Mutating a nanobody against a bacterial response regulatory domain-containing protein

Target, a bacterial response regulatory domain-containing protein (possibly one domain of it): MAPSPRKVLFVEDEAALQYSYERFFEGKYTMAYAPNGAEAMRQLSTFQPDVLVLDMRLPDTDGIALLQRIRETQPTLPVVVTTAYVSMEPLMNVLDLGHSRYLVKPYELSELAAAIDAAG

Starting nanobody, numbered sequentially along the chain: QVQLQESGGGLVQAGGSLRLSCAASGYTESILVMAWYRQAPGKEREFVAAITRDGETDYADSVKGRFTISRDNAKNTVYLQMNSLKPEDTAVYYCAALSVRRSELYLYWGQGTQVTVSS

A model of the two together, with the target as the first chain:
């Protein structure tokens, strides 16, 4: 028997991406969505994800500030970062934010699945 | 918004030293991390060293022990002290700044400065 589906919280404000994730990952993960940082913080407590997929660009905060807040209470939660920036990952490493994987847009949804499955 | 100007590049013999400078101007209070990258002909740009506003540093394995990144907060300037230079360190060195302002993330680049290490 396969393990229980991982609980994945997608923090992403683009509805088209949320729709793509819902369709592609249906049945693979237990999923929740947060379109901004405030909703992400609420869902961390209510949904309690196993993996966070975090877009670095959000309408109410940036992904670095959000991840810093998350790390105050969630030091080991696996985080897959998604971003348009190719060269930013070493800079995140020096900020000691503890991300598990780093994906540059555009990526295949199979690549995102591999990153989620490898996190944690 | 943020402008970066590198200086200090040049020609040096193997085993020598060189110090690069990167002066930041514009909205410098929004800068979280300043860094050096380098790009050799025909290769991809690669990370060299980074320093945070609080002084935390990180280095690529290939330069650890030979290069030191530092900053002068008063001048918004970051330095790369390069010792024990090797021909494989030959590249254009780029200053980079990761900046956040009003919930926007930006990665800014300087124009680069050439470092050539002769054998």
């Amino acid at each position: 028997m396969a393990p229980s589906p991982r609980k994945v919280l997608f923090v992403e404000d683009e509805a088209a991406l949320q729709y793509s994730y819902e369709r592609f990952f249906e049945g693979k993960y237990t999923m929740a969505y947060a379109p901004n940082g405030a909703e992400a913080m609420r869902q961390l407590s209510t949904f309690q994800p196993d993996v966070l997929v975090l877009d670095m660009r959000l309408p109410d905060t940036d992904g670095i500030a959000l991840l810093q807040r998350i790390r105050e209470t969630q030091p080991t939660l696996p985080v897959v970062v998604t971003t348009a920036y190719v060269s930013m990952e070493p800079l995140m490493n020096v900020l000691d934010l503890g991300h598990s994987r780093y994906l540059v847009k555009p990526y295949e949804l199979s690549e995102l699945a591999a990153a989620i499955d490898a996190a944690g | 918004q943020v402008q970066l100007q590198e200086s200090g590049g040049g020609l040096v013999q193997a085993g020598g030293s060189l110090r690069l400078s990167c002066a930041a101007s514009g909205y410098t209070e929004s800068i979280l991390v300043m860094a050096w990258y380098r790009q050799a002909p025909g290769k991809e740009r690669e990370f060299v060293a980074a320093i945070t506003r609080d002084g935390e540093t990180d280095y690529a394995d290939s330069v650890k022990g030979r290069f030191t990144i530092s900053r002068d907060n008063a001048k918004n300037t970051v330095y790369l002290q390069m010792n024990s230079l090797k021909p494989e360190d030959t590249a254009v060195y780029y200053c980079a700044a990761l900046s956040v302002r009003r919930s926007e993330l930006y990665l800014y680049w300087g124009q680069g400065t050439q470092v050539t290490v002769s054998s």

All structures and binding outcomes here were computed, not measured.

1. The first mutant changed the nanobody from S to R at position 103 and Y to F at position 106, both in CDR3. S103 had hydrogen-bonded to the backbone of target D60 and T61, while Y106 had only grazed target Y85. Predicted binding was about the same, so the starting design remained the baseline. R103 lay against T61 and made a backbone-to-backbone hydrogen bond with target D62, which may have offset the lost serine bonds.

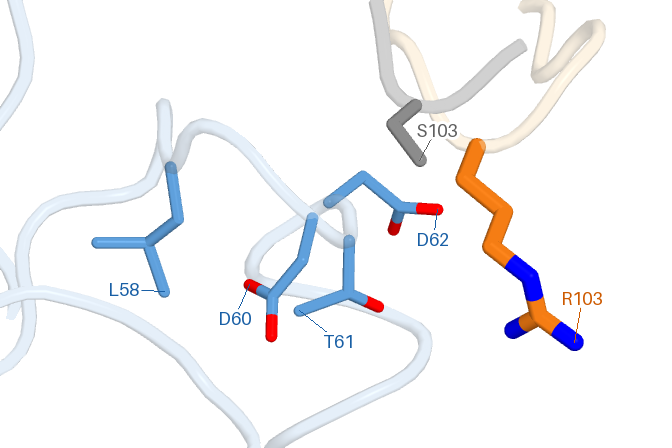
S to R at position 103, with the old side chain gray, the new one orange, and target L58, D60, T61 and D62 blue. Here and below, any dashes link polar atoms that lie close in one sampled model; the description keeps to bonds found in a majority of the models.

2. Next came L to N at position 98 and S to N at position 103. In CDR3, L98 had rested against target I64, M88 and L91, and S103 had bonded to the target backbone. This was a far poorer predicted binder, with no reliable pose. Since position 103 had tolerated arginine, the likelier cause was placing a polar amide against a hydrophobic patch at 98.

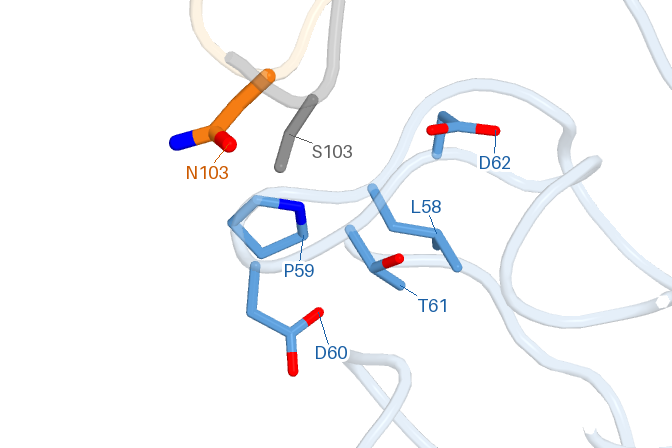
S to N at position 103, overlaid on the baseline pose near target D60, T61 and D62.

3. T to R at position 57 in CDR2 was paired with L to F at position 105 in CDR3. T57 had brushed target V94, while L105 had contacted target M56, D62, I64 and M88 and bonded through its backbone to Y85. The pair made a poorer predicted binder. It could not be placed with confidence, so no contacts showed which mutation was responsible.

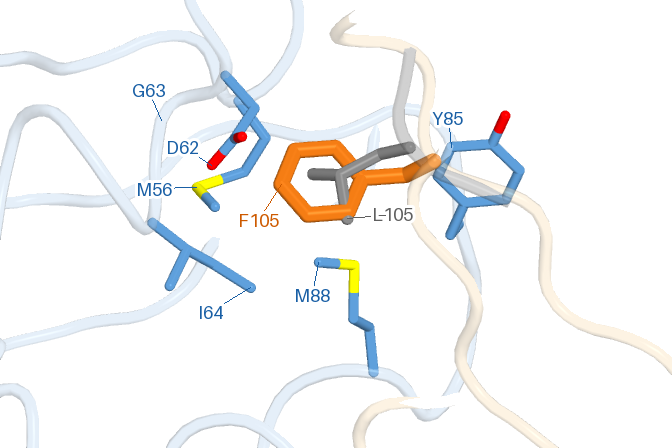
L to F at position 105, among target M56, D62, I64, Y85 and M88.

4. This mutant carried V to I at position 33 in CDR1 and E to S at position 56 in CDR2. V33 had sat against target L91, V94 and L95, and E56 had scarcely reached V94. It was a comparable predicted binder, and neither mutation was kept. I33 met the same helical residues, suggesting room for another methyl group, although binder L98 lost contact with target I64.

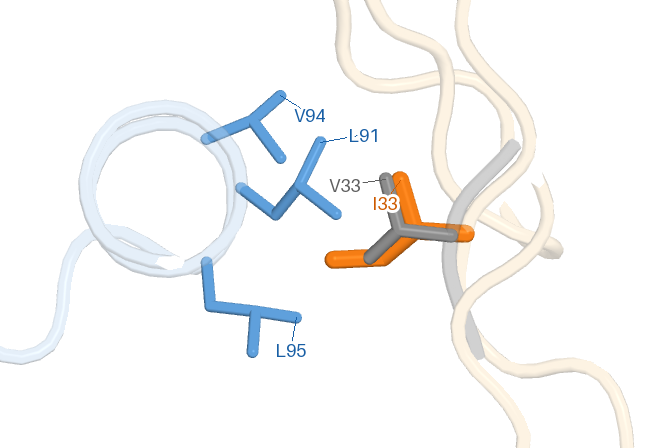
V to I at position 33, facing target L91, V94 and L95.

5. The mutations were D to Y at position 58 in CDR2 and L to D at position 107 in CDR3. D58 had touched target V94, and L107 had covered target Y85 and S87. A much poorer predicted binder resulted, lacking a dependable pose. Burying a carboxylate in place of leucine was plausibly costly, though the bulky tyrosine may have contributed.

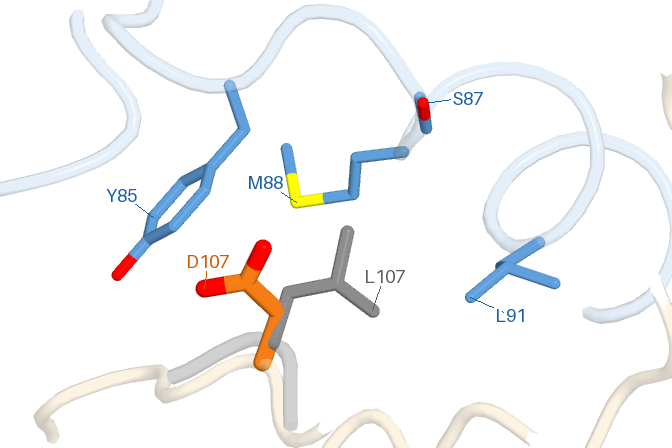
L to D at position 107, overlaid on the baseline pose beside target Y85, S87, M88 and L91.

6. Three mutations came together: V to I at position 33, L to P at position 98 and L to I at position 107. V33 and L98 had shared the hydrophobic surface around target L91, with L107 on target Y85 and S87. The mutant was a poorer predicted binder, and its placement was uncertain. With I33 tolerated earlier, proline was the leading suspect, because it restricts the backbone and lacks leucine's reach.

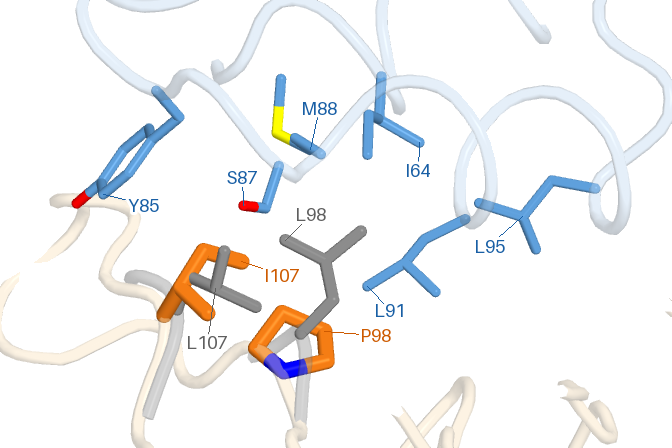
L to P at position 98 and L to I at position 107, overlaid on the baseline pose near target I64, Y85, S87, M88 and L91.

7. A to W at position 35 accompanied E to M at position 56 and E to T at position 104. A35 in CDR1 had skimmed target L91, E56 had skimmed target V94, and E104 in CDR3 had formed a salt bridge with target R57. Together they gave a far poorer predicted binder. No trustworthy pose emerged, and either crowding by tryptophan or loss of the charge pair could have been the cause.

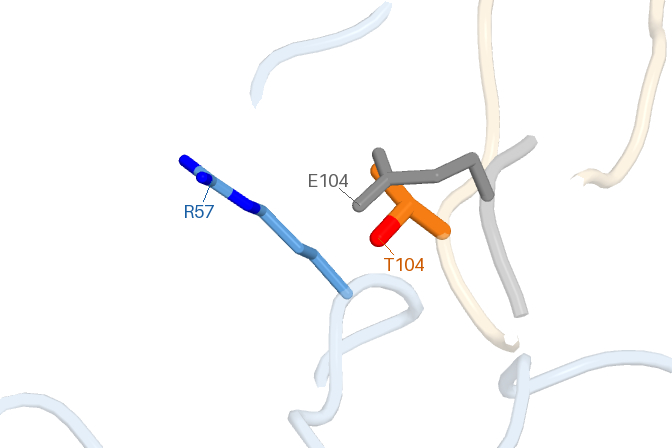
E to T at position 104, with target R57.

8. The next mutant combined E to S at position 56, R to F at position 101 and E to D at position 104. E56 had lightly touched target V94, R101 in CDR3 had no stable partner, and E104 had paired with target R57. It was a better predicted binder and became the baseline. D104 kept the salt bridge with a shorter side chain, S56 stayed marginal and F101 found no steady contact, so the contacts did not explain the gain.

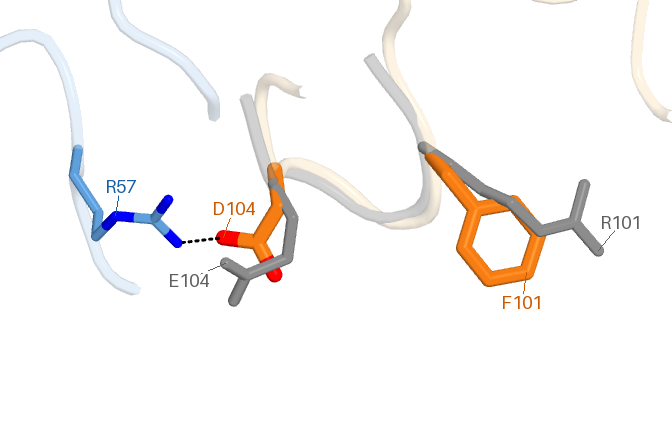
E to D at position 104 and R to F at position 101, with target R57.

9. T to L at position 57 was tried with L to W at position 98. T57 had been at the edge of target V94, and L98 against target I64, M88 and L91. The result was a much poorer predicted binder with no convincing pose. Tryptophan is hydrophobic too, but was probably too large for the space leucine filled.

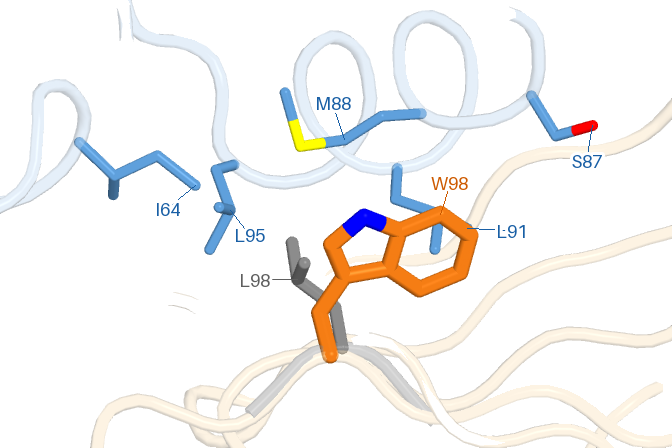
L to W at position 98, overlaid on the baseline pose near target I64, M88, L91 and L95.

10. Here the mutations were L to I at position 32, T to W at position 57 and D to L at position 58. L32 in CDR1 had contacted target I64, while D58 and, faintly, T57 had met target V94. Predicted binding hardly moved, and the baseline stood. I32 retained I64, W57 remained peripheral, L58 reached target N93 as well as V94, and binder L107 gained contact with target Y85. These positions appeared fairly permissive.

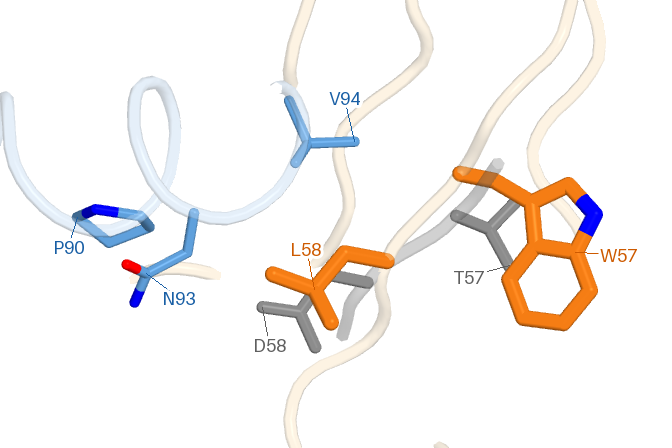
D to L at position 58 and T to W at position 57, near target P90, N93 and V94.

11. T to H at position 57 came with L to T at position 105. T57 had grazed target V94, and L105 had lain among target M56, D62, I64 and M88. This was neither a better nor a poorer predicted binder, and it was set aside. H57 stayed marginal and T105 only brushed D62 and I64. Elsewhere, binder L32 gained target L95 and binder D58 lost V94. Leucine at 105 thus seemed less important than its contacts suggested.

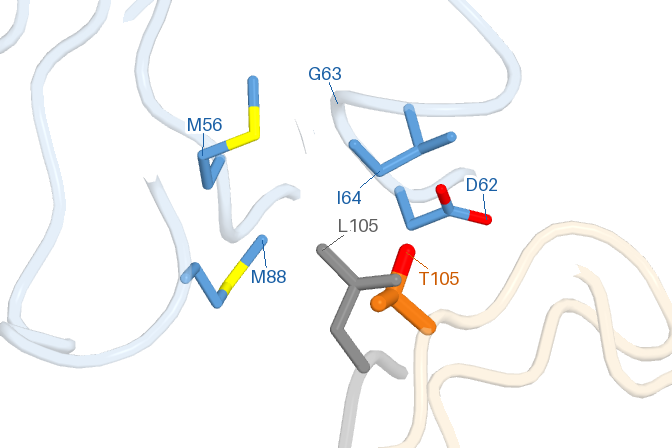
L to T at position 105, with target M56, D62, G63, I64 and M88.

12. The next pair was S to G at position 30 in CDR1 and V to R at position 100 in CDR3. S30 had made no lasting contact, whereas V100 had leaned on target D62. A better predicted binder emerged, and both mutations were carried forward. R100 formed a salt bridge with D62 and touched target A65, G30 stayed free, and binder L105 lost target M56. Giving the acidic D62 a positive partner was the likely benefit, although that mutation was not tested alone.

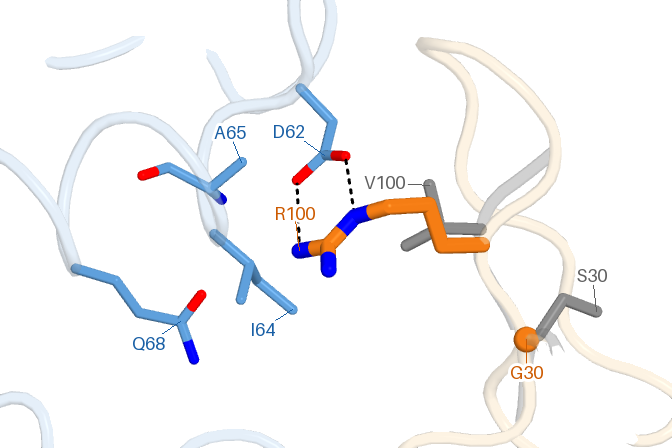
V to R at position 100 and S to G at position 30, with target D62, I64, A65 and Q68.

13. This mutant had L to G at position 98, R to G at position 100 and D to N at position 104. In the baseline, L98 touched target M88 and L91, while R100 and D104 paired with target D62 and R57. It proved a far poorer predicted binder and had no reliable placement. Removing a hydrophobic anchor and both charges, while loosening the loop with glycines, offered several inseparable explanations.

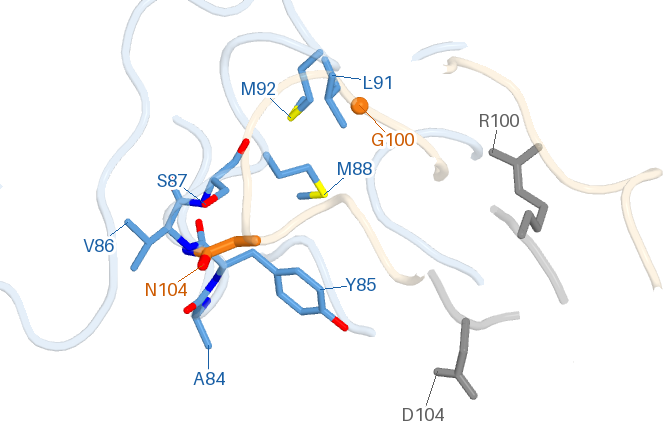
R to G at position 100 and D to N at position 104, overlaid on the baseline pose, with target Y85, S87, M88 and L91.

14. V to I at position 33 returned alongside R to P at position 100. V33 had faced target L91, V94 and L95, and R100 had engaged target D62 and A65. The combination was a much poorer predicted binder, again without a dependable pose. Because I33 had been tolerated in mutant 4, proline probably did the damage by removing the salt bridge and constraining CDR3.

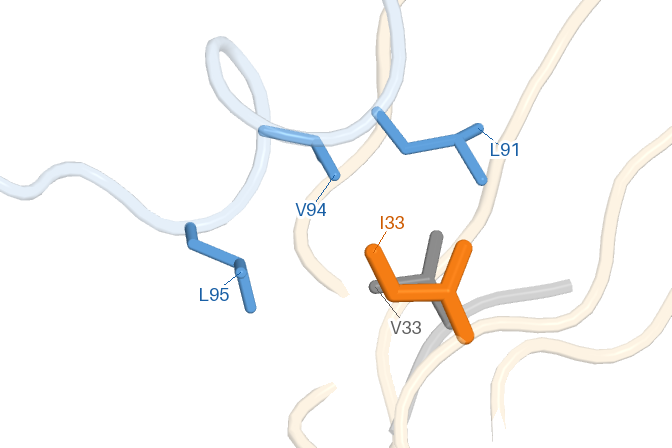
V to I at position 33, beside target L91, V94 and L95.

15. D to G at position 54 in CDR2 was joined by L to R at position 105. D54 had no regular target partner, while L105 had touched target D62 and I64 and made a backbone hydrogen bond to Y85. This mutant was a better predicted binder and took over as the baseline. G54 made no steady contact and R105 merely grazed Y85. However, binder L32, A35 and L98 gained contacts with target L95, L91 and I64 respectively, while binder S103 stopped resting on target T61. The gain may have been indirect, through closer seating on the hydrophobic patch.

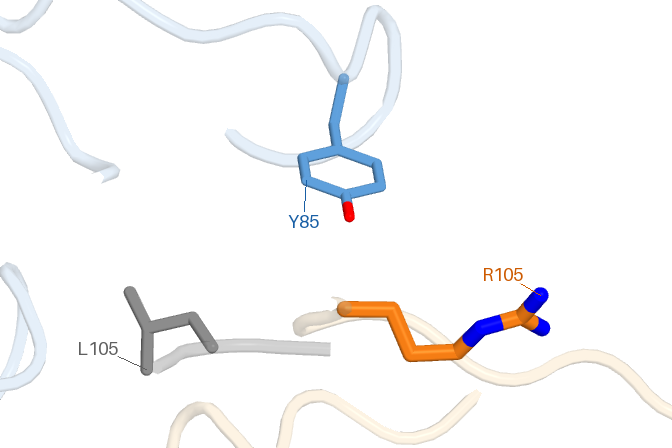
L to R at position 105 near target Y85, with the previous binder overlaid on the new pose.

16. Within CDR2, R to S at position 53 was combined with D to N at position 58. R53 had lacked a steady contact, and D58 had rested on target V94. The outcome was a poorer predicted binder. S53 stayed free and N58 still met V94, so local contacts gave no clear reason. Further away, binder F101 gained target Y85, while binder Y37 and L107 lost their packing against target S87 and Y85 respectively.

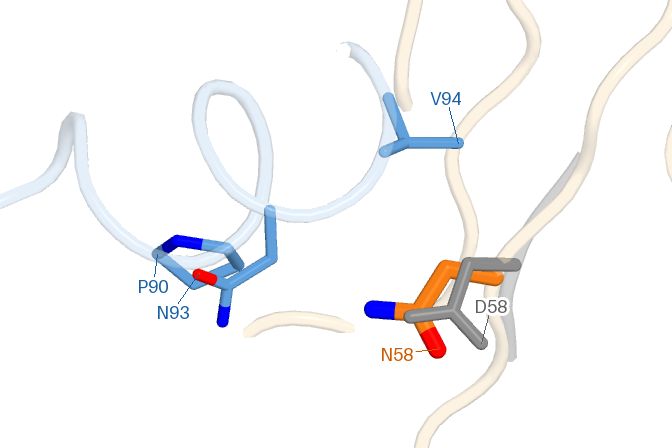
D to N at position 58, near target P90, N93 and V94.

17. Another mutant carried E to D at position 29, V to A at position 33 and D to N at position 58. E29 in CDR1 had no stable contact, V33 had covered target L91, V94 and L95, and D58 had touched V94. It too was a poorer predicted binder. A33 scarcely reached L91 and V94, D29 stayed free and N58 kept V94. Binder Y37 and L107 lost the same packing as in mutant 16, although L98 gained target L95 and L107 gained L91. Alanine was probably too small to cover the helix.

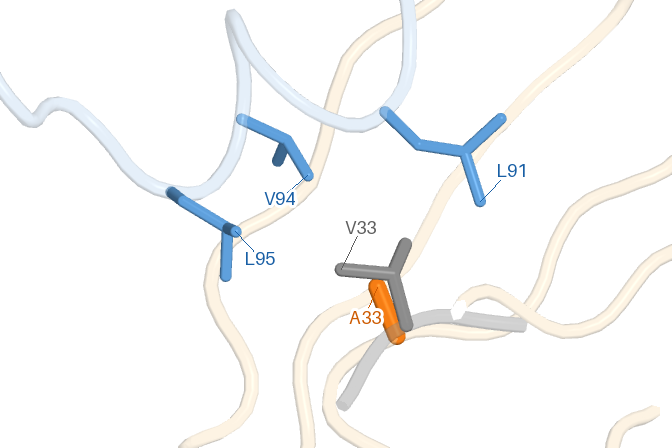
V to A at position 33, facing target L91, V94 and L95.

18. A to G at position 35 was tried with T to S at position 52 and D to N at position 58. A35 had contacted target L91, and the CDR2 residues T52 and D58 had both met target V94. This was a better predicted binder and became the baseline. G35 lost its contact, S52 kept V94, and N58 hydrogen-bonded to the backbone of target P90. An amide can donate such a bond where a carboxylate cannot. N58 had also appeared in two poorer mutants without that bond, so any benefit may have depended on the smaller residues at 35 and 52.

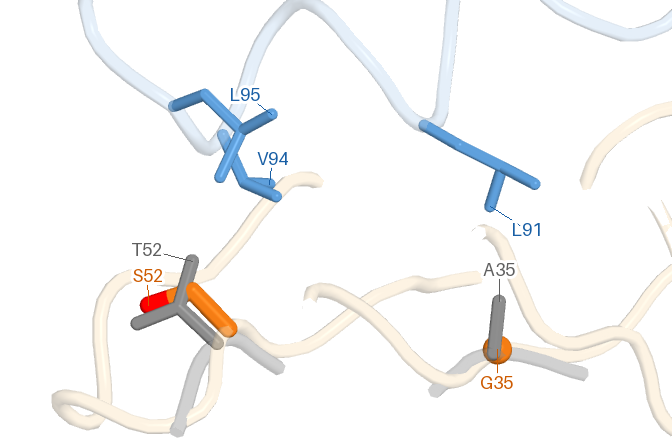
T to S at position 52 and A to G at position 35, with target L91, V94 and L95.

Mutant 18 was the best design overall and a far better predicted binder than the start, with a moderately confident modelled interface. It accumulated G30, G35, S52, G54, S56, N58, R100, F101, D104 and R105.

Final nanobody: QVQLQESGGGLVQAGGSLRLSCAASGYTEGILVMGWYRQAPGKEREFVAAISRGGSTNYADSVKGRFTISRDNAKNTVYLQMNSLKPEDTAVYYCAALSRFRSDRYLYWGQGTQVTVSS

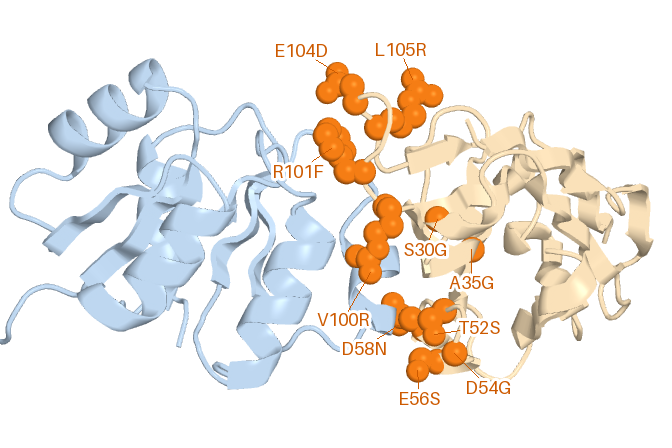
The whole final complex, with the target pale blue, the binder pale orange and side chains that differ from the start as orange spheres.

The predictions favored medium-sized aliphatic side chains over the target's hydrophobic patch of I64, M88, L91, V94 and L95, supplied by binder L32, V33 and L98. Beside them, binder L107 covered target Y85, S87 and M88. The framework residues Y37, W109 and F47, never varied, met target S87 and P90. In the final model, binder Y106 occupied much of the site first held by L105 and hydrogen-bonded to the backbone of target M56 and G63.

Around that patch, the predictions favored complementary polar groups: arginine at 100 for target D62 and Q68, an acid at 104 for target R57, and asparagine at 58, in the company of G35 and S52, for the backbone of target P90. They disfavored mutants with a polar residue, glycine, proline or tryptophan at 98, alanine at 33, tryptophan at 35, aspartate at 107, or either salt bridge removed. Every mutant combined mutations, so these single-position preferences remained inferences.